Target, a PIN domain nuclease from Brenneria (possibly one domain of the protein): MMYLLDTNIFLFLAYSSEHLTEEEKNIIQDAENELYFSAASIWEVAIKYALNKPDFNINPDALRKGLFDNGFKELAVKGEHSLNLLNFPESLSKDPFNRMLIAQANYENLSLLRRIIK

Starting design, a 76-residue minibinder: ERLKRIAKFFAELGFSDEEKELAKKSNKLYRKLNPEQKEIYSDILGKYIQKIFNGEIDARDAWKEAVKEFEEVINQ

A model of the two together, with the target as the first chain:
Amino acid sequence: MMYLLDTNIFLFLAYSSEHLTEEEKNIIQDAENELYFSAASIWEVAIKYALNKPDFNINPDALRKGLFDNGFKELAVKGEHSLNLLNFPESLSKDPFNRMLIAQANYENLSLLRRIIK
Amino acid sequence: ERLKRIAKFFAELGFSDEEKELAKKSNKLYRKLNPEQKEIYSDILGKYIQKIFNGEIDARDAWKEAVKEFEEVINQ
């Protein structure tokens, strides 16, 4: 199957991969799955990196290069993804990056692998 | 395996040597937990990971506070 992984999955991978759920681990481990990351996630990490160093210190360029090296595919943000936001209520999430990932996954028929954190 | 290779790459992205030692201690705790306790700890850690991401806490303090909060929850 084809999965778009949200930004939180990458944060868990960086800080402690042992805390991924068994479902998350199985999806990532299975070589038959195509794994995607969104350019919107790279944008989000870049914003946080620039604003919140040294507390948050995951370099977005290193992250992106490493994702490609580990077989992930990049999902670009298209105008169609932006327009698809209109089909989802903003009450779904106050996080604009998460809303974009939902719209992208829906438009591209990808399964969104998402970790909700309070 | 694929997950281990990916996890090794991610573990190298942003940790100081002190943060790596704290992560090792956290992982040793986690491995001893039953499935229900693992879920509780992971939920707490996820909250602190978000705080690091948002610049609300230092990563070194986050590990300590997550363990402290977890121990308070399981000892009630």

The site centered on the target's helical stretch from Leu11 to Tyr15 and the nearby Glu18 and His19. The binder's first helix lay against target Ile28, Gln29 and the residues from Ala62 to Phe72, while its third reached toward Lys48 and Phe56. All structures here, like every gain or loss in binding, are computational estimates rather than measurements. Each trial edited the best design so far, called the template.

## Trial 1: N54F and I57P

Binding-wise, the N54F/I57P variant was predicted to be severely impaired, with no reliable pose. Binder Asn54 had hydrogen-bonded to target Lys48, which phenylalanine's side chain cannot do. Proline at 57, a loop position that only grazed target Asp55, may also have strained the backbone.

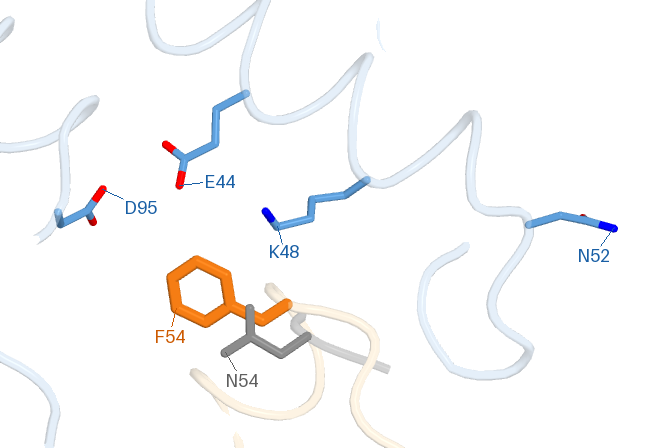
N54F near target Glu44, Lys48 and Asn52, with the old side chain gray, the new one orange and target residues blue. Dashes in these pictures mark polar contacts in a single prediction; the discussion ignores those that don't recur across predictions.

## Trial 2: L45M and D58S

In the model, L45M and D58S made the binder stickier toward the target, and both entered the template. Methionine in the third helix rested against target His19, as leucine had. Serine removed a negative charge close to target Asp55, so relief of repulsion is a plausible explanation, though neither edit was tested alone.

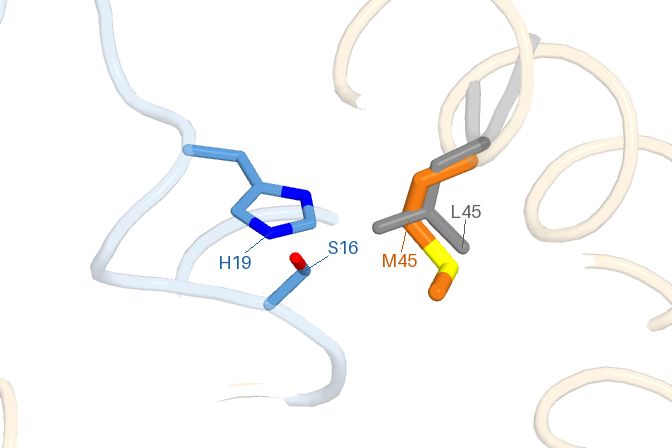
L45M beside target Ser16 and His19.

## Trial 3: E1D and I49Q

Following E1D and I49Q, predicted binding fell sharply, and the binder could not be placed with confidence. Binder Glu1 had only brushed target Gln29, but Ile49 had nestled against target Leu11, Phe12 and Tyr15. Putting a polar amide into that hydrophobic patch was the likelier problem.

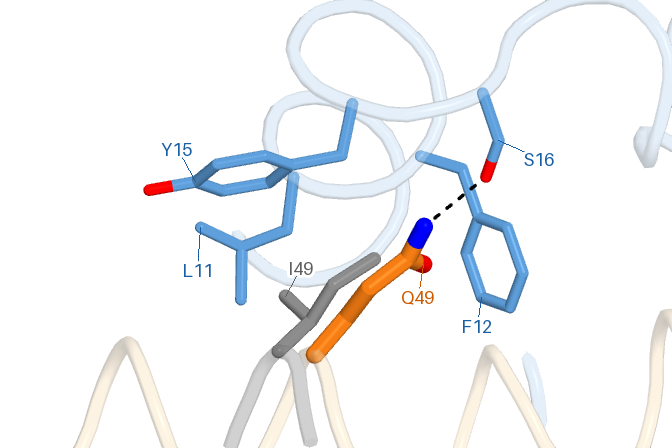
I49Q among target Leu11, Phe12 and Tyr15.

## Trial 4: I6K, K47A and Q50N

The I6K/K47A/Q50N variant was predicted to bind far worse and had no dependable pose. Lysine brought a charge to where binder Ile6 had met target Leu13, Asn70 and Phe72. Asparagine might also have been too short to preserve Gln50's hydrogen bond to target Asn8. Binder Lys47 had made little contact.

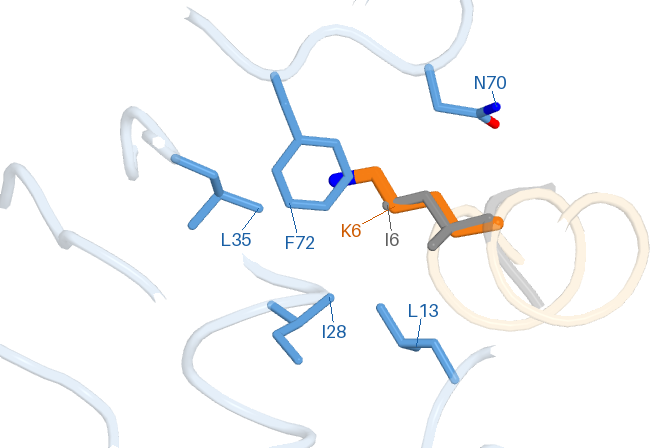
I6K near target Leu13, Asn70 and Phe72.

## Trial 5: L3I, A23S and A59Q

Together, L3I, A23S and A59Q raised the binder's computed affinity, and all were kept. Isoleucine retained leucine's packing with target Lys25, Ile28 and Gln29 and added Leu20, though a backbone hydrogen bond to Gln29 disappeared. Binder Gln59 stayed against target Tyr15 and gained a hydrogen bond to Asn57, while binder Ser23 just reached Tyr15. Any of these could have helped.

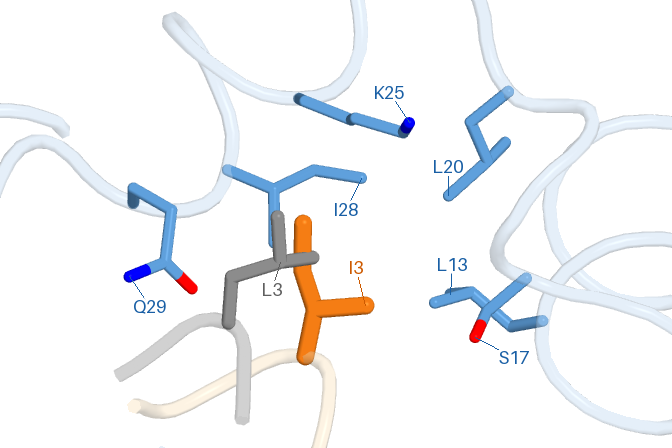
L3I among target Leu20, Lys25, Ile28 and Gln29.

## Trial 6: L13V and G46W

After L13V and G46W, the complex showed weaker predicted binding, so the template stood. Valine kept the contact with target Ala62. Tryptophan pressed against target Asn8, Phe12, Arg115 and Ile117, where glycine had hardly touched anything. The extra contact did not pay off, perhaps because the ring crowded the third helix's approach.

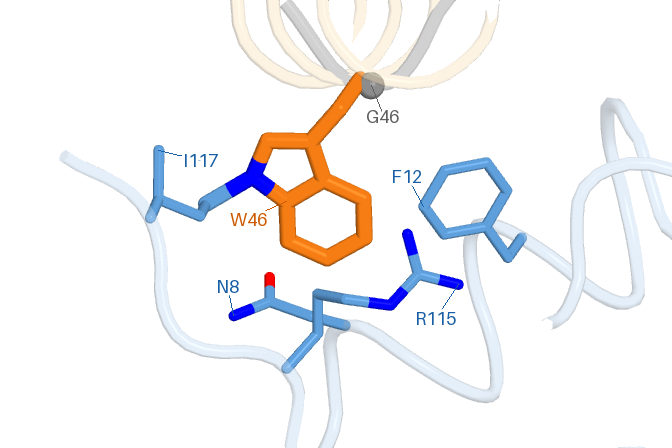
G46W against target Asn8, Phe12, Arg115 and Ile117.

## Trial 7: F15M, Y30F and Y41N

For binding, the F15M/Y30F/Y41N variant was predicted to be much poorer. Methionine largely gave up the packing of binder Phe15 against target Tyr15 and Asn57. Removing binder Tyr30's hydroxyl cost a hydrogen bond to the backbone of target Glu18, and Asn41 traded packing on target His19 for a hydrogen bond. The losses may have added up.

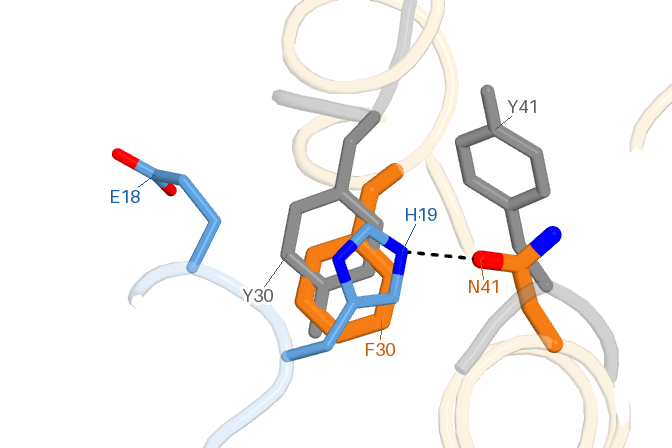
Y30F and Y41N beside target Glu18 and His19.

## Trial 8: L13N

L13N alone made the modelled binder stickier and joined the template. Leucine had touched target Ala62, whereas asparagine made no lasting contact. However, binder Phe9 now reached target Ala62, Phe10 reached Ile58, and Arg2 packed against Asn70. Removing a hydrophobic side chain here may have let the first helix settle differently.

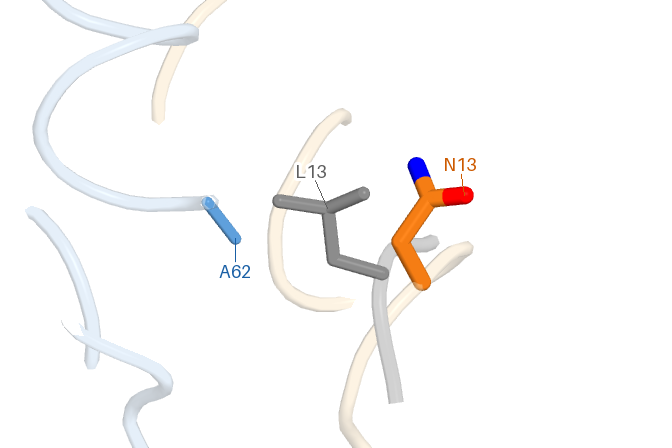
L13N near target Ala62.

## Trial 9: F10L and Y30H

With F10L and Y30H, predicted binding improved, and both were carried forward. Leucine kept target Ala14, Ala62 and Leu63 but lost Ile58, while binder Ile6 gained Leu67 and Phe72, suggesting a better-seated helix. Histidine preserved the packing against target Glu18 and His19 and made a hydrogen bond to Glu18's backbone, which tyrosine had lacked in the latest template.

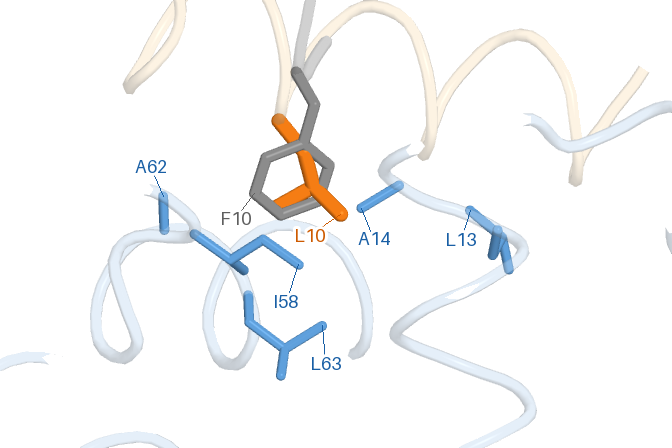
F10L among target Ala14, Ile58, Ala62 and Leu63.

## Trial 10: S26E and I52A

The S26E/I52A variant was computed to bind far less well. Alanine still touched target Tyr15 but lost isoleucine's contact with Phe56, probably leaving a gap by that ring. Glutamate kept the hydrogen bond to target Ser16 and added His19, yet neighboring binder Asn27 lost hold of target Glu18.

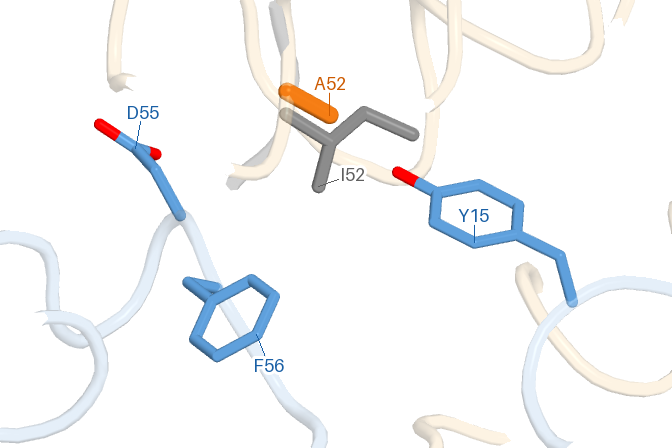
I52A near target Tyr15 and Phe56.

## Trial 11: R5Y and E19Y

R5Y and E19Y left the binder much less sticky in the prediction. Binder Arg5 had hydrogen-bonded to target Asn70, and Glu19 to target Asn57. Both bonds vanished. Binder Tyr19 instead packed against target Tyr15 and bonded to its backbone, which apparently did not compensate.

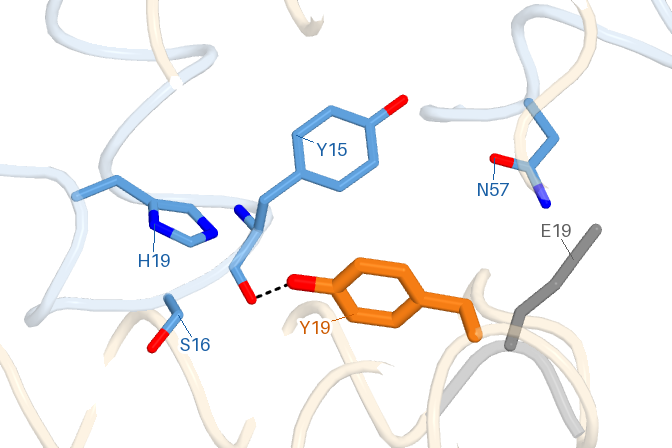
E19Y near target Tyr15 and Asn57.

## Trial 12: F15L and M45V

Following F15L and M45V, computed binding dropped steeply. Binder Phe15 had spanned target Ala14, Tyr15 and Asn57, but leucine reached only Tyr15. Valine still met target His19. As with methionine earlier, the result hints that this binder loop needs a broad ring, although valine's poor helix propensity may have contributed.

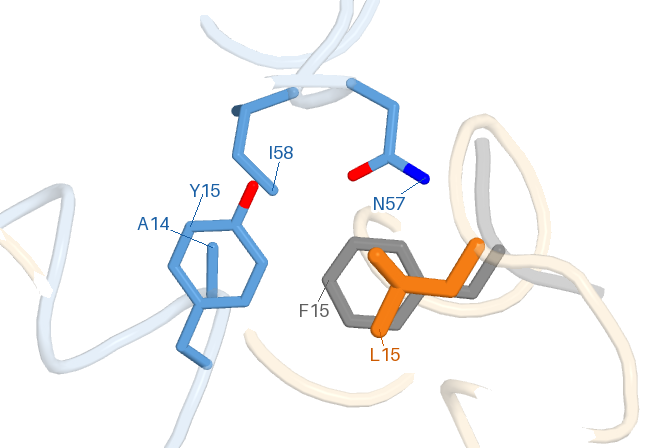
F15L near target Ala14, Tyr15 and Asn57.

## Trial 13: R5N and I49L

Binding-wise, the R5N/I49L variant was predicted to be impaired. Asparagine maintained the hydrogen bond to target Asn70. Leucine held target Phe12 and Tyr15 but lost Leu11, suggesting that shape mattered at binder position 49 as well as hydrophobicity.

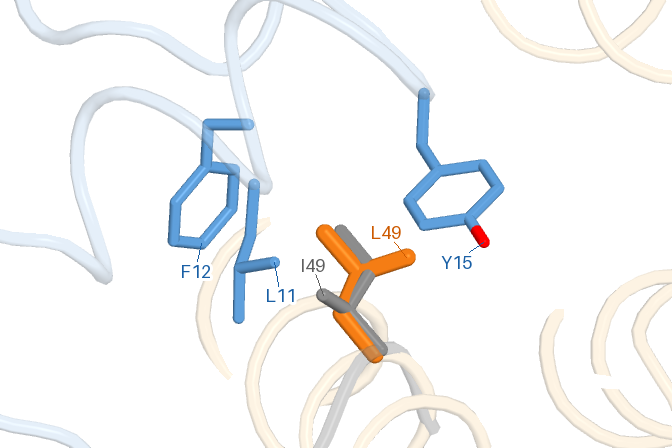
I49L beside target Leu11, Phe12 and Tyr15.

## Trial 14: R5W, I52V and F53E

R5W, I52V and F53E greatly reduced predicted binding and left no trustworthy pose. Binder Phe53 had sat among target Leu11, Glu44, Val45, Lys48 and Phe56, so glutamate would put a charge into a partly hydrophobic pocket beside another acid. Shortening binder Ile52 and replacing Arg5, the partner of target Asn70, could also have hurt.

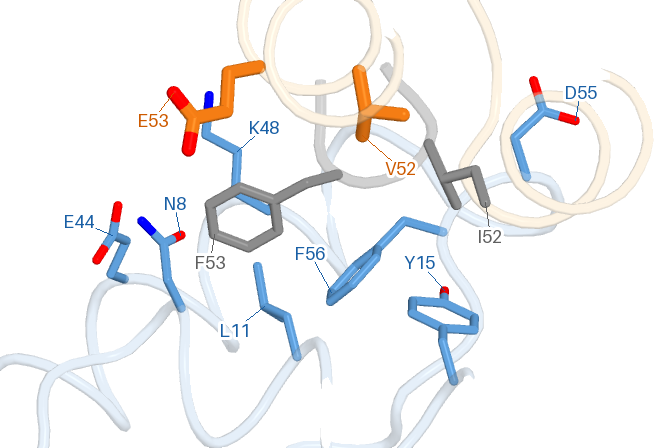
F53E and I52V laid onto the earlier design's pose, near target Leu11, Tyr15, Glu44, Lys48 and Phe56.

## Trial 15: G46A and Q50L

After G46A and Q50L, the modelled complex bound more weakly. Alanine added packing against target Phe12. Leucine stayed against target Ile117 but could not make glutamine's hydrogen bond to Asn8, a plausible cost.

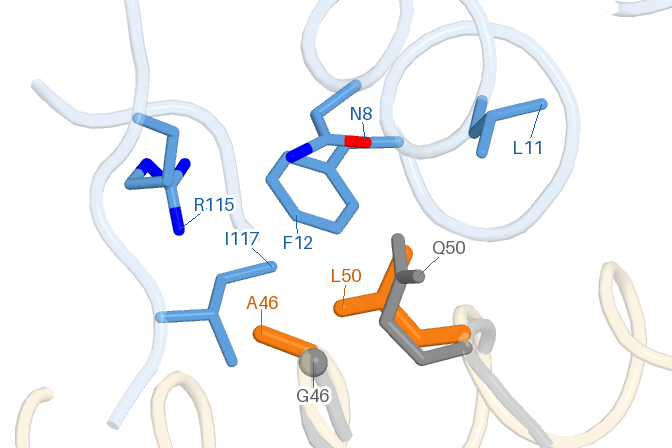
Q50L and G46A near target Asn8, Phe12 and Ile117.

## Trial 16: S42E and I57M

The S42E/I57M variant had lower predicted affinity. Glutamate remained against target His19 but lost serine's hydrogen bond to it, and binder Ser26 lost its bond to target Ser16. Methionine, like isoleucine, only skimmed target Asp55, so disturbed hydrogen bonding seems the likelier cause.

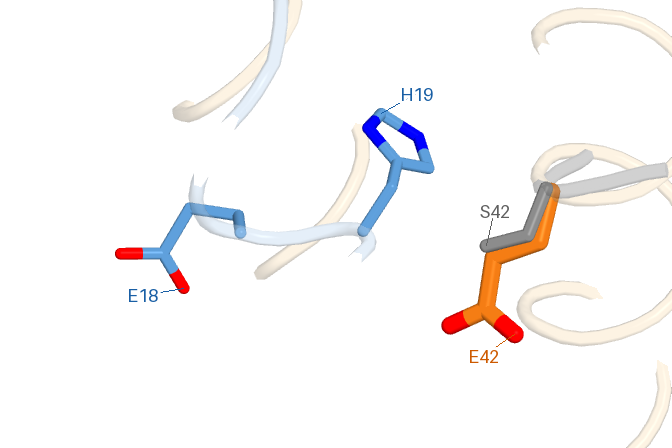
S42E beside target Glu18 and His19.

## Trial 17: E1S and E12D

By calculation, E1S and E12D made the binder stickier, and both entered the template. Binder position 1 still only grazed target Gln29, and position 12 had no stable contact before or after. The contacts do not explain this gain.

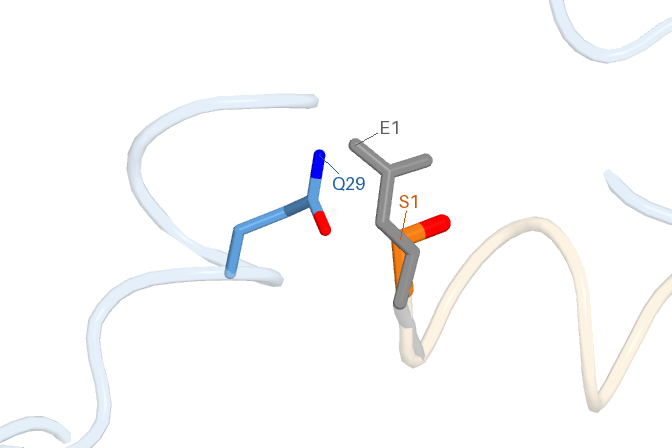
E1S near target Gln29.

## Trial 18: I3P

Following I3P, predicted binding was far weaker and the pose shifted. Isoleucine had touched target Leu20, Lys25, Ile28 and Gln29, while proline retained only Ile28. Its compact ring probably could not cover the patch that leucine and isoleucine had occupied.

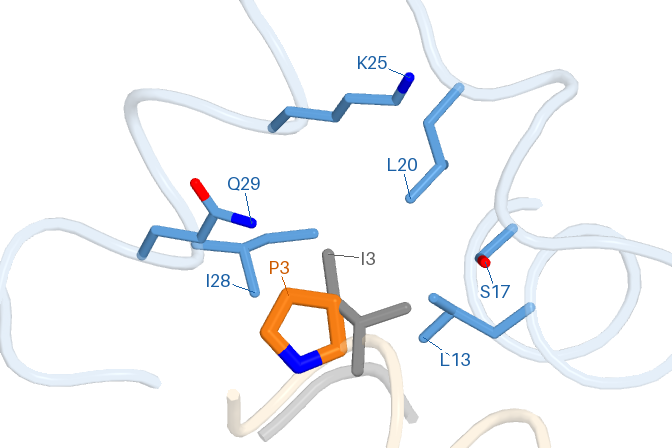
I3P near target Leu20, Lys25, Ile28 and Gln29.

## Trial 19: H30R and S42Y

Binding of the H30R/S42Y variant was predicted to be greatly impaired. Arginine kept its hold on target Glu18 but lost His19 and brought positive charge close to Lys25, likely causing repulsion. Tyrosine, like glutamate before it, packed against target His19 without serine's hydrogen bond.

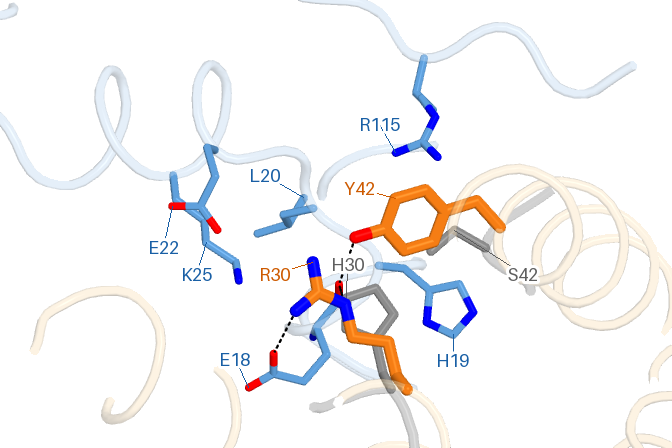
S42Y and H30R near target Glu18, His19 and Lys25.

## The final design

The best design came from trial 17 and carried E1S, L3I, F10L, E12D, L13N, A23S, Y30H, L45M, D58S and A59Q. It was predicted to bind far better than the start, with a confidently modelled interface.

Final sequence: SRIKRIAKFLADNGFSDEEKELSKKSNKLHRKLNPEQKEIYSDIMGKYIQKIFNGEISQRDAWKEAVKEFEEVINQ

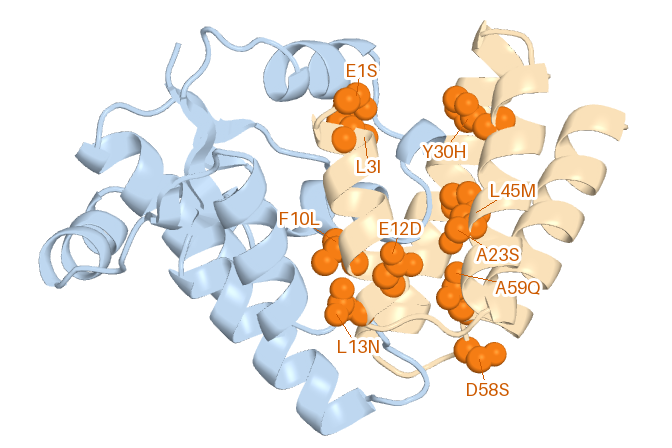
The whole final complex, with the target pale blue, the binder pale orange and side chains that differ from the start as orange spheres.

## What this target wants

The predictions favor well-fitted hydrophobic side chains: binder Ile49, Ile52 and Phe53 over target Leu11, Phe12, Tyr15 and Phe56, and binder Phe15 beside target Ala14 and Tyr15. Along the first helix, they favor Ile3 against target Leu20 and Ile28, Ile6 against Leu13 and Phe72, and Leu10 against Ala14 and Leu63.

Around these, the models favor hydrogen-bonding partners: binder Ser26, His30 and Ser42 for the target's Ser16 to His19 stretch, Gln50 for Asn8, Asn54 for Lys48, Arg5 for Asn70, and Glu19 and Gln59 for Asn57. At binder position 13, asparagine fared better than leucine despite making less contact.

They disfavor charged, polar or smaller residues at the hydrophobic anchors, proline at binder position 3, and like charges beside target Asp55 or Lys25. Enlarging binder Ser42 or Gly46 also accompanied predicted losses. Only L13N and I3P were tested alone, so the other preferences remain inferences from grouped edits and modelled contacts.